# A Nanobody Meets a Carbohydrate-Binding Protein

We start with a 113-residue nanobody, its three binding loops (CDRs) and part of its framework resting against strands and loops of a carbohydrate-binding protein from Bacteroidota.

The target: MTSGIQKALQNLNPYQKVEAETIAWSENIKAGQNKEVGSFITAKRNLAFTQIKSVEFGVEGAKKLTVRAGTTHNSKVEIEVRVDSQKGPLIATLKVPLTGGDNRWAMVSSEVLKTTGIHDVFFIFKGQAETDIAFLDYWMLTK

The starting design: DVQLQASGGGSVQAGGSLRLSCVASQNVSSFDSIGWYRQVPGSQRERVALILGDDTDYAGSVEGRFTISRDNAKNSIYLQMNNLKPEDSAVYYCRAFRGDDYWGQGTQVTVSS

A model of the two together, with the target as the first chain:
Amino acid sequence: MTSGIQKALQNLNPYQKVEAETIAWSENIKAGQNKEVGSFITAKRNLAFTQIKSVEFGVEGAKKLTVRAGTTHNSKVEIEVRVDSQKGPLIATLKVPLTGGDNRWAMVSSEVLKTTGIHDVFFIFKGQAETDIAFLDYWMLTK
Amino acid sequence: DVQLQASGGGSVQAGGSLRLSCVASQNVSSFDSIGWYRQVPGSQRERVALILGDDTDYAGSVEGRFTISRDNAKNSIYLQMNNLKPEDSAVYYCRAFRGDDYWGQGTQVTVSS
């Protein structure tokens, strides 16, 4: 069963820090806390995802997506970012670095393929590990 | 609206096989993801198998024994379950996702030793 919390009926401004817990829907995502960052999320299994509704990219869109994330695994861990559906257009891919724990973070950025206007955004976590694929604290776009 | 009808459950001896089917009221290709979940009383529903686009994922406890597949012409989703173990006993639910979750009514699988 999946669940999420997102403020209803307002377009989300992605040109500022967006906490990872700001989601409308998710699967295989666990909320967590630690003293350094407060709340964060853990992608518990391969192909875990979050959906963020009504993200306002604006007229010109974003050039860069930045996440604060990490993983405990040596194998490749990625976040695919798609719009409008889980199979929608891929706009960014972020390689999540091995940071060693849910209290250790890195800032990672990727270019964003041209996207304008209002879209639902999906973060899809990919990795070969059996559990705790990645941790995500927040994300943001920049023009 | 989307309706999913699961079938194929039953009783089987350990080591046996069963094939679960789930018929959708819409083209199964129209969903972002399709999968099978299982639940024993008192436990949370567990994802057993998933198809998401070109990706397939299995729970570690069933990998190598279970195979999810789909048949777009029949609007059906299948779970082939081989080498069944008593621990596989559960109600199995098919699930499809497209903006929202759609669940089948479940089908009971009972594996006796």

Numbering runs sequentially along each chain, with no antibody scheme. Every structure and outcome here is a computer prediction, unconfirmed by experiment.

CDR1 meets target Gln86 and Lys87. CDR2 covers target Leu47 and forms salt bridges to target Arg45 and Lys126, while CDR3 leans on target Trp25. The binder's Tyr37, Arg47 and Arg95 converge on target Glu27.

## Trial 1

Swapped into the starting design, Ser29 to Asp and Leu50 to Phe boost predicted binding. In CDR1, position 29 loses its backbone hydrogen bond to target Lys87. In CDR2, Phe50 still presses on target Leu47, perhaps offering more hydrophobic surface.

Elsewhere, binder Ser33 gains a hydrogen bond to target Gln86, and binder Asp57 loses one to target Asn46. We cannot divide the credit, and both edits enter the working design.

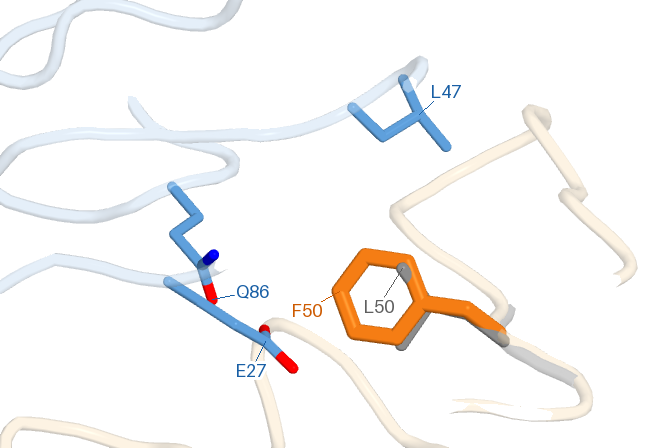
Leu50 to Phe, with the old side chain gray, the new one orange, and target Glu27, Leu47 and Gln86 blue. The close-ups each come from a single predicted structure, whose polar contacts are dashed; the text goes by what most predictions agree on, which may be fewer bonds.

## Trial 2

The change is Asp32 to Leu with Asp57 to Trp, and the predicted hold is far looser. Asp32 lay against target Gln86, and Asp57 paired with target Arg45. With both charges replaced by hydrophobic groups, no reliable pose emerges.

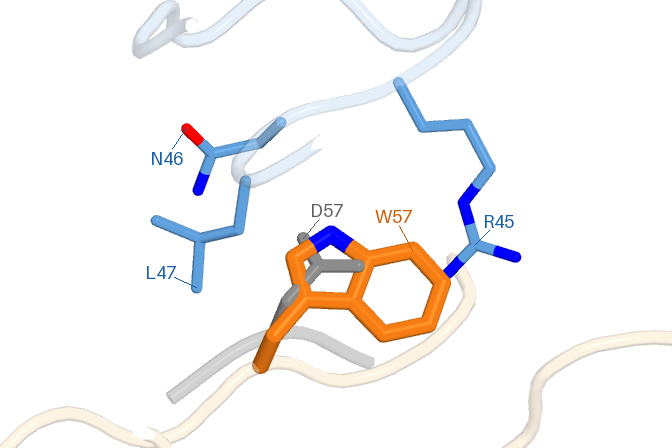
Asp57 to Trp, overlaid on the earlier pose, beside target Arg45, Asn46 and Leu47.

## Trial 3

The Asp32 to Asn variant probably binds far less strongly. This CDR1 residue rested on target Gln86, and now the binder cannot be placed with confidence. Asparagine is nearly the same shape, so we infer that aspartate's charge or hydrogen-bonding pattern matters.

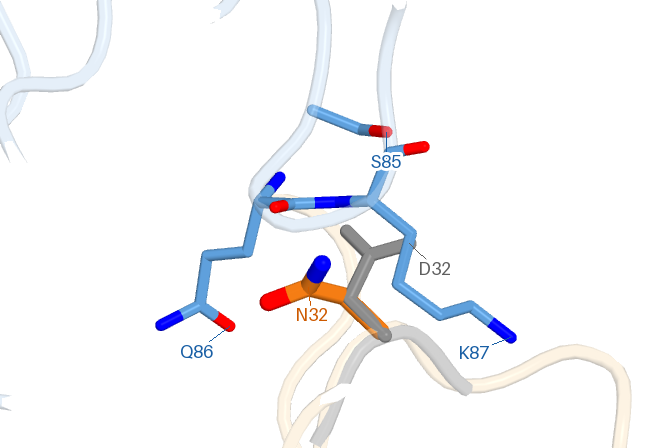
Asp32 to Asn, overlaid on the earlier pose, beside target Ser85, Gln86 and Lys87.

## Trial 4

The short version for Asp32 to Thr, Asp57 to Met, Ala59 to Trp and Phe97 to Asn: likely much worse binding. Both acids go, bulk arrives where Ala59 grazed target Arg45, and CDR3 loses the ring that met target Trp25, Gln86 and Phe122. The pose is uncertain, and any of these could contribute.

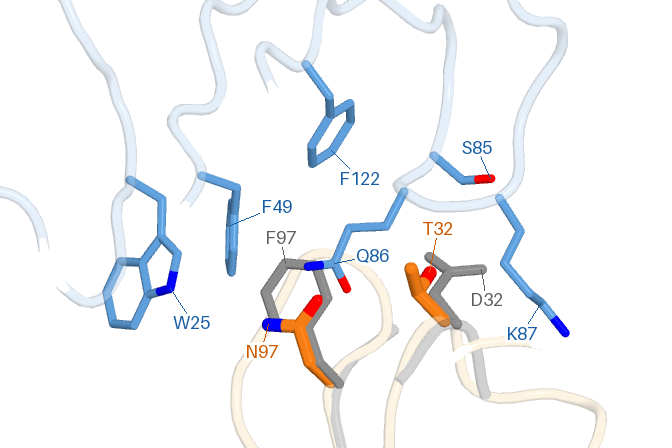
Asp32 to Thr and Phe97 to Asn, overlaid on the earlier pose, near target Trp25, Gln86 and Phe122.

## Trial 5

Our model suggests that Leu52 to Val, Asp57 to Glu, Arg95 to Thr and Phe97 to Trp greatly hinder recognition. Threonine cannot replace Arg95's salt bridge to target Glu27, and the other edits resize side chains that met target Ile124, Arg45 and Trp25. We get no trustworthy new contacts to inspect.

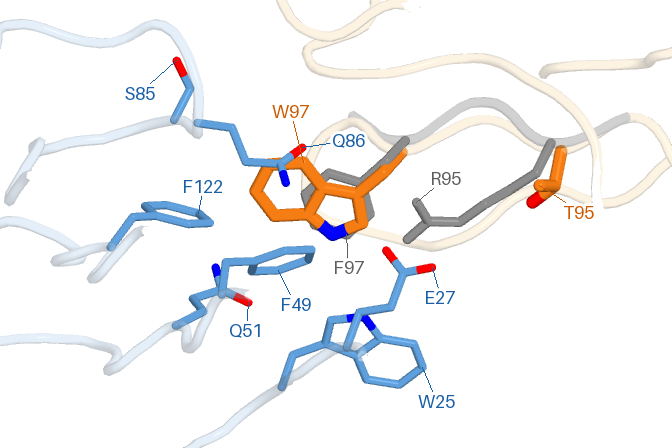
Phe97 to Trp and Arg95 to Thr, overlaid on the earlier pose, near target Trp25, Glu27 and Gln86.

## Trial 6

A note on Gly53 to Gln with Tyr58 to Asn: predicted affinity weakens sharply. These CDR2 residues only brushed target Lys87 and Arg45, and the variant has no settled pose, so contacts explain little. Perhaps the loop needs glycine's flexibility.

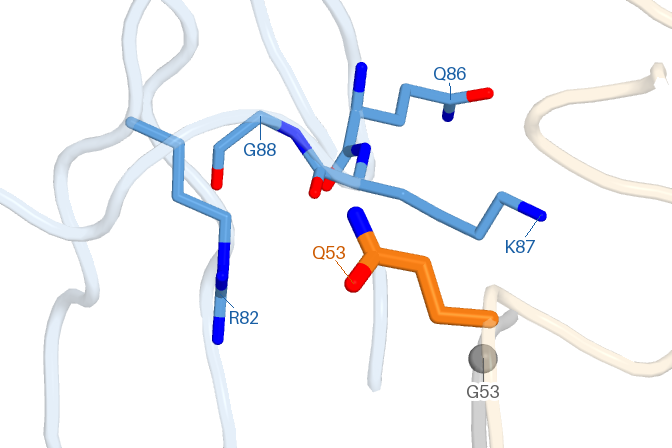
Gly53 to Gln, overlaid on the earlier pose, near target Gln86 and Lys87.

## Trial 7

Swapped into the working design, Phe50 to Ile and Gly99 to Leu severely impair predicted binding. Phe50 covered target Leu47, while Gly99 in CDR3 skimmed target Gln51. The placement becomes unreliable, possibly because isoleucine fits poorly or leucine constrains the loop.

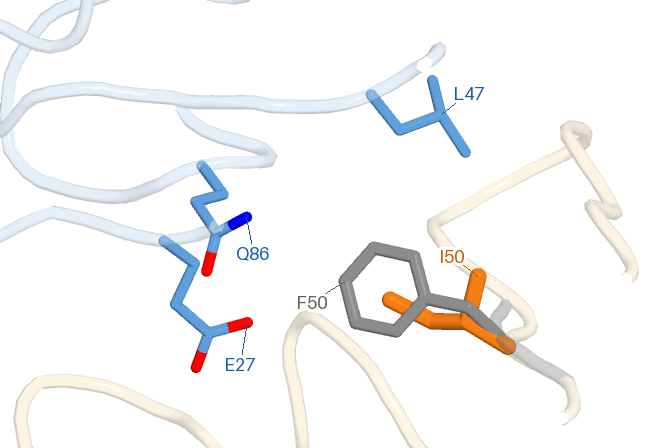
Phe50 to Ile, with target Glu27, Leu47 and Gln86.

## Trial 8

We change Thr56 to Ile, Phe97 to Tyr, Asp100 to Arg and Asp101 to Ser, and the predicted hold is tighter. Tyr97 keeps a ring against target Trp25 and Gln86 but leaves target Phe122, and Ser101 eases off Trp25. Position 56 still just grazes the target, and position 100 still lacks a steady partner.

Meanwhile, binder Asp32 shifts from target Gln86 to Lys87 and gains a hydrogen bond to target Ser85, while binder Phe31 loses its backbone bond to Lys87. The benefit may therefore be indirect. All four edits carry forward.

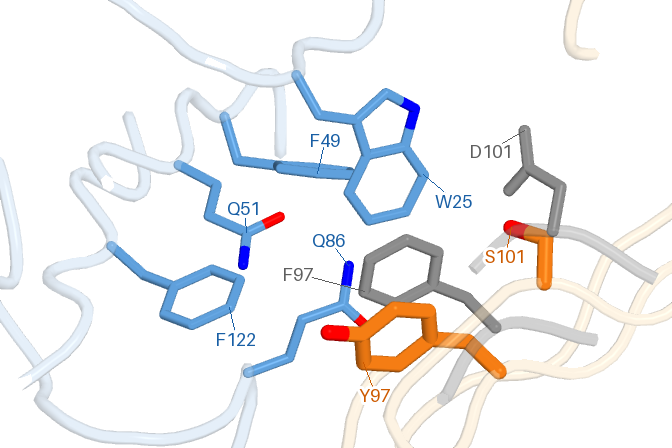
Phe97 to Tyr and Asp101 to Ser, near target Trp25, Gln86 and Phe122.

## Trial 9

The Phe31 to Leu variant probably binds about as strongly. A faint touch on target Lys87 becomes a backbone hydrogen bond, but binder Asp32 loses its bond to target Ser85. These may cancel, and Phe31 stays.

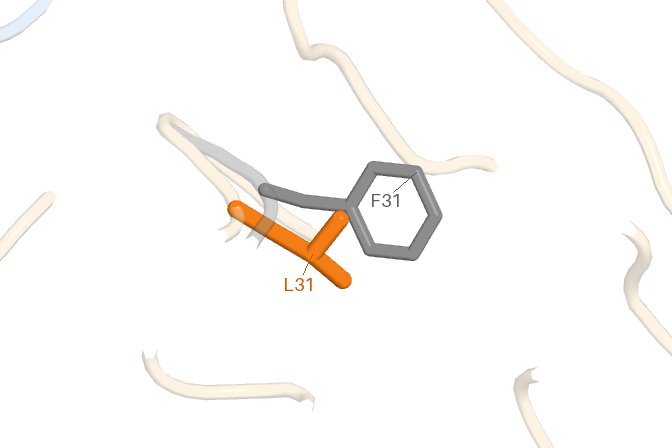
Phe31 to Leu, with no target residue close enough to draw.

## Trial 10

In short, for Asp32 to Asn, Phe50 to Leu, Ile56 to Thr and Ser101 to Asp, expect much worse binding. Asp32 held target Ser85 and Lys87, and now no dependable pose appears. The other edits restore starting residues, but Asn32 was damaging alone and may be enough here.

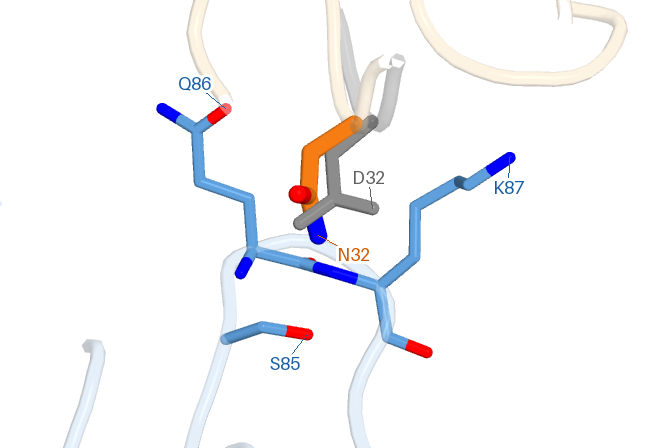
Asp32 to Asn, overlaid on the earlier pose, beside target Ser85, Gln86 and Lys87.

## Trial 11

Our model suggests that Asp32 to His with Asp57 to Leu strongly hinders recognition. We lose the carboxylates facing target Ser85 and Arg45, and the binder's position becomes unclear. That fits a preference for acids at these polar sites, without separating the two.

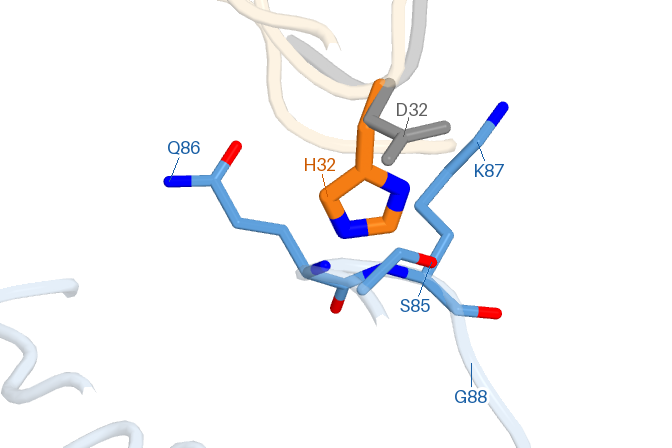
Asp32 to His, overlaid on the earlier pose, beside target Ser85 through Gly88.

## Trial 12

As for Ser33 to Thr, Gly53 to Phe, Tyr58 to Pro and Tyr97 to Ile, predicted affinity falls steeply. Ser33 hydrogen-bonded to target Gln86, and Tyr97 lay on target Trp25 and Gln86. Without a credible pose, we can only suspect the lost ring at 97, crowding or a distorted CDR2.

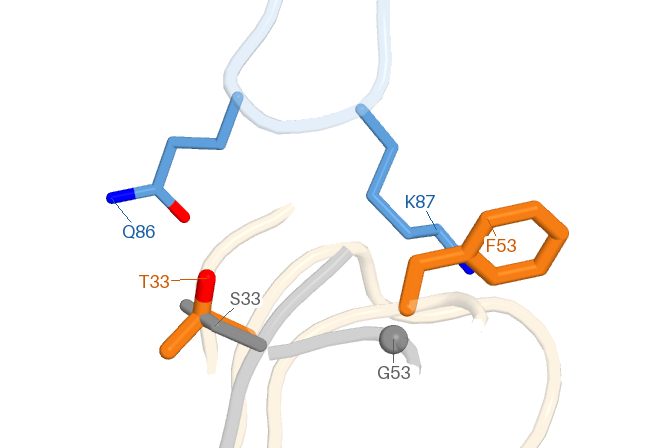
Gly53 to Phe and Ser33 to Thr, overlaid on the earlier pose, near target Gln86 and Lys87.

## Trial 13

Swapped into the working design, Tyr58 to Asp greatly boosts predicted binding. The tyrosine hardly reached target Arg45, and the aspartate has no steady partner, so direct contacts do not explain this.

Elsewhere, binder Asp32 gains hydrogen bonds to the backbone of target Gln86 and Lys87, and binder Leu52 settles against target Leu47. Perhaps CDR2 reseats, or the added charge suits the target's Arg45 at a distance. We keep Asp58.

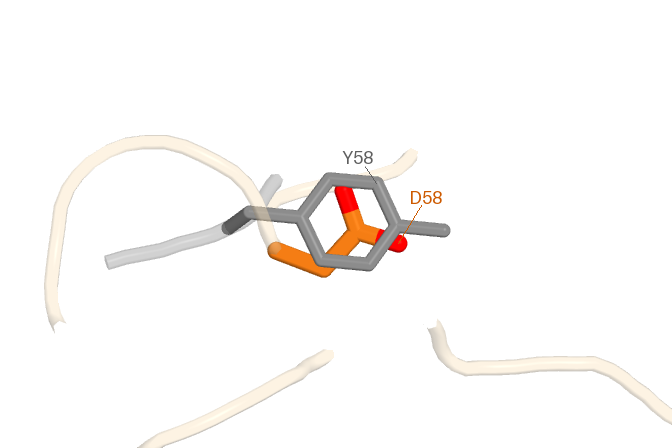
Tyr58 to Asp, with no target residue close enough to draw.

## Trial 14

Now we change Ser33 to Ala, Leu52 to Met, Gly53 to Pro and Asp57 to Thr, and the predicted hold is far looser. Gone are the hydroxyl that bonded to target Gln86 and the charge that paired with target Arg45. Methionine and proline may also disturb CDR2's fit over target Leu47 and Ile124, though the pose is too uncertain to tell.

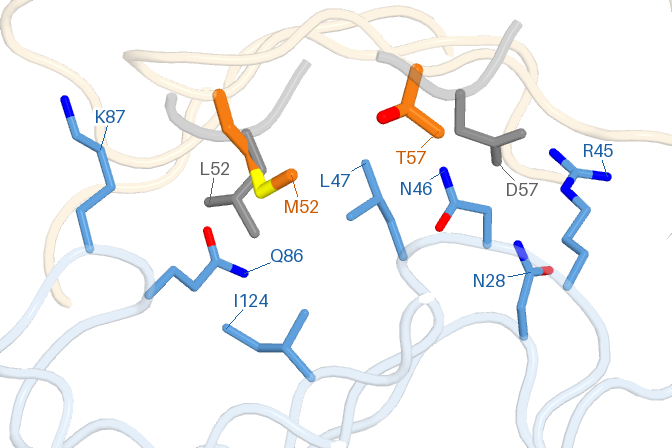
Leu52 to Met and Asp57 to Thr, overlaid on the earlier pose, near target Arg45, Leu47 and Ile124.

## Trial 15

The variant with Leu52 to His, Asp55 to Gln, Arg95 to Glu and Ser101 to Phe probably binds far less strongly. It removes the salt-bridge partners of target Lys126 and Glu27 and makes position 52 polar. No convincing pose remains, and repulsion between binder Glu95 and target Glu27 is one plausible cause.

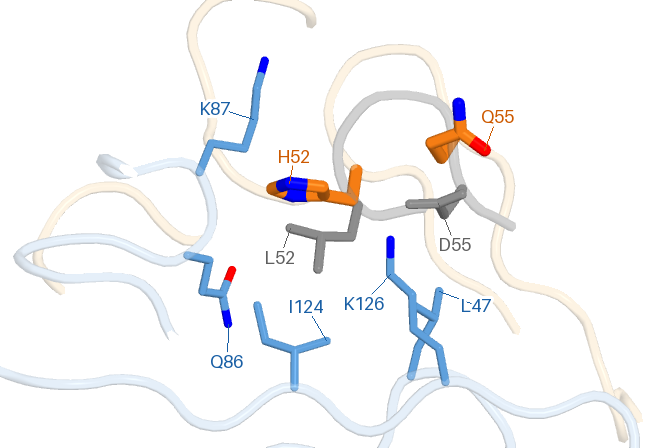
Leu52 to His and Asp55 to Gln, overlaid on the earlier pose, near target Leu47, Ile124 and Lys126.

## Trial 16

The short version for Asp55 to Glu: likely no real change. The longer CDR2 acid still touches target Leu47 and bridges to target Lys126, now also lying along that lysine. Either length seems acceptable, and Asp55 stays.

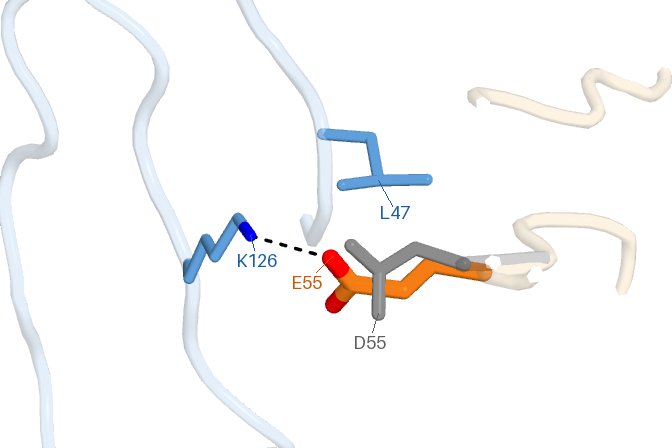
Asp55 to Glu, with target Leu47 and Lys126.

## Trial 17

Our model suggests that Phe50 to Leu, Asp57 to Glu, Tyr97 to Phe and Ser101 to Asp greatly hinder recognition. Glu57 keeps the bridge to target Arg45, Phe97 adds target Phe49, and Asp101 meets target Met1. But where Phe50 covered target Leu47 and Phe49, leucine scarcely reaches Leu47.

Binder Asp32 also loses its hydrogen bonds to target Ser85 and Lys87, although binder Asp29 and Phe31 gain backbone bonds to that lysine. The losses apparently outweigh the gains.

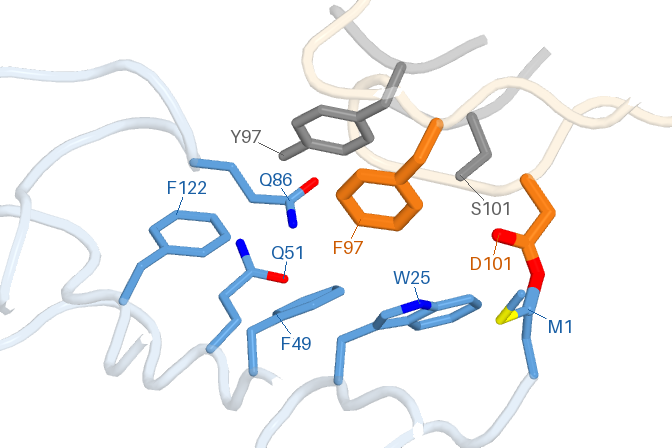
Tyr97 to Phe and Ser101 to Asp, near target Met1, Trp25 and Phe49.

## What this target wants

The best design comes from trial 13 and is predicted to bind far better than the start, with a confidently modelled interface. It carries Asp29, Phe50, Ile56, Asp58, Tyr97, Arg100 and Ser101.

Its sequence: DVQLQASGGGSVQAGGSLRLSCVASQNVDSFDSIGWYRQVPGSQRERVAFILGDDIDDAGSVEGRFTISRDNAKNSIYLQMNNLKPEDSAVYYCRAYRGRSYWGQGTQVTVSS

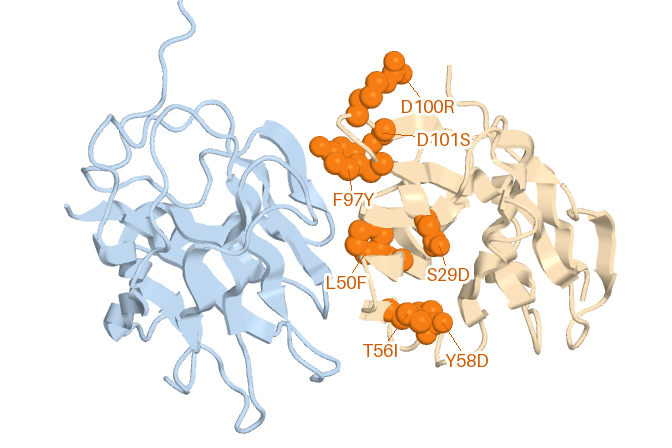
The final complex, with the target pale blue, the binder pale orange and side chains that differ from the start as orange spheres.

The predictions favor aspartate at binder position 32, gripping the target loop from Ser85 to Lys87, with Ser33 alongside. They also favor aspartate over tyrosine at 58. Single edits support both aspartates.

The rest we infer mostly from contacts and combined edits. Target Leu47 suits hydrophobic cover from binder Phe50 and Leu52, and target Trp25 suits a ring such as binder Tyr97. Target Glu27 takes binder Tyr37, Arg47 and Arg95, target Arg45 takes binder Asp57, and target Lys126 accepts either acid at 55.

What the predictions disfavor is replacing Asp32, even with asparagine, along with combinations that strip those salt bridges, shrink Phe50 or put a side chain on Gly53.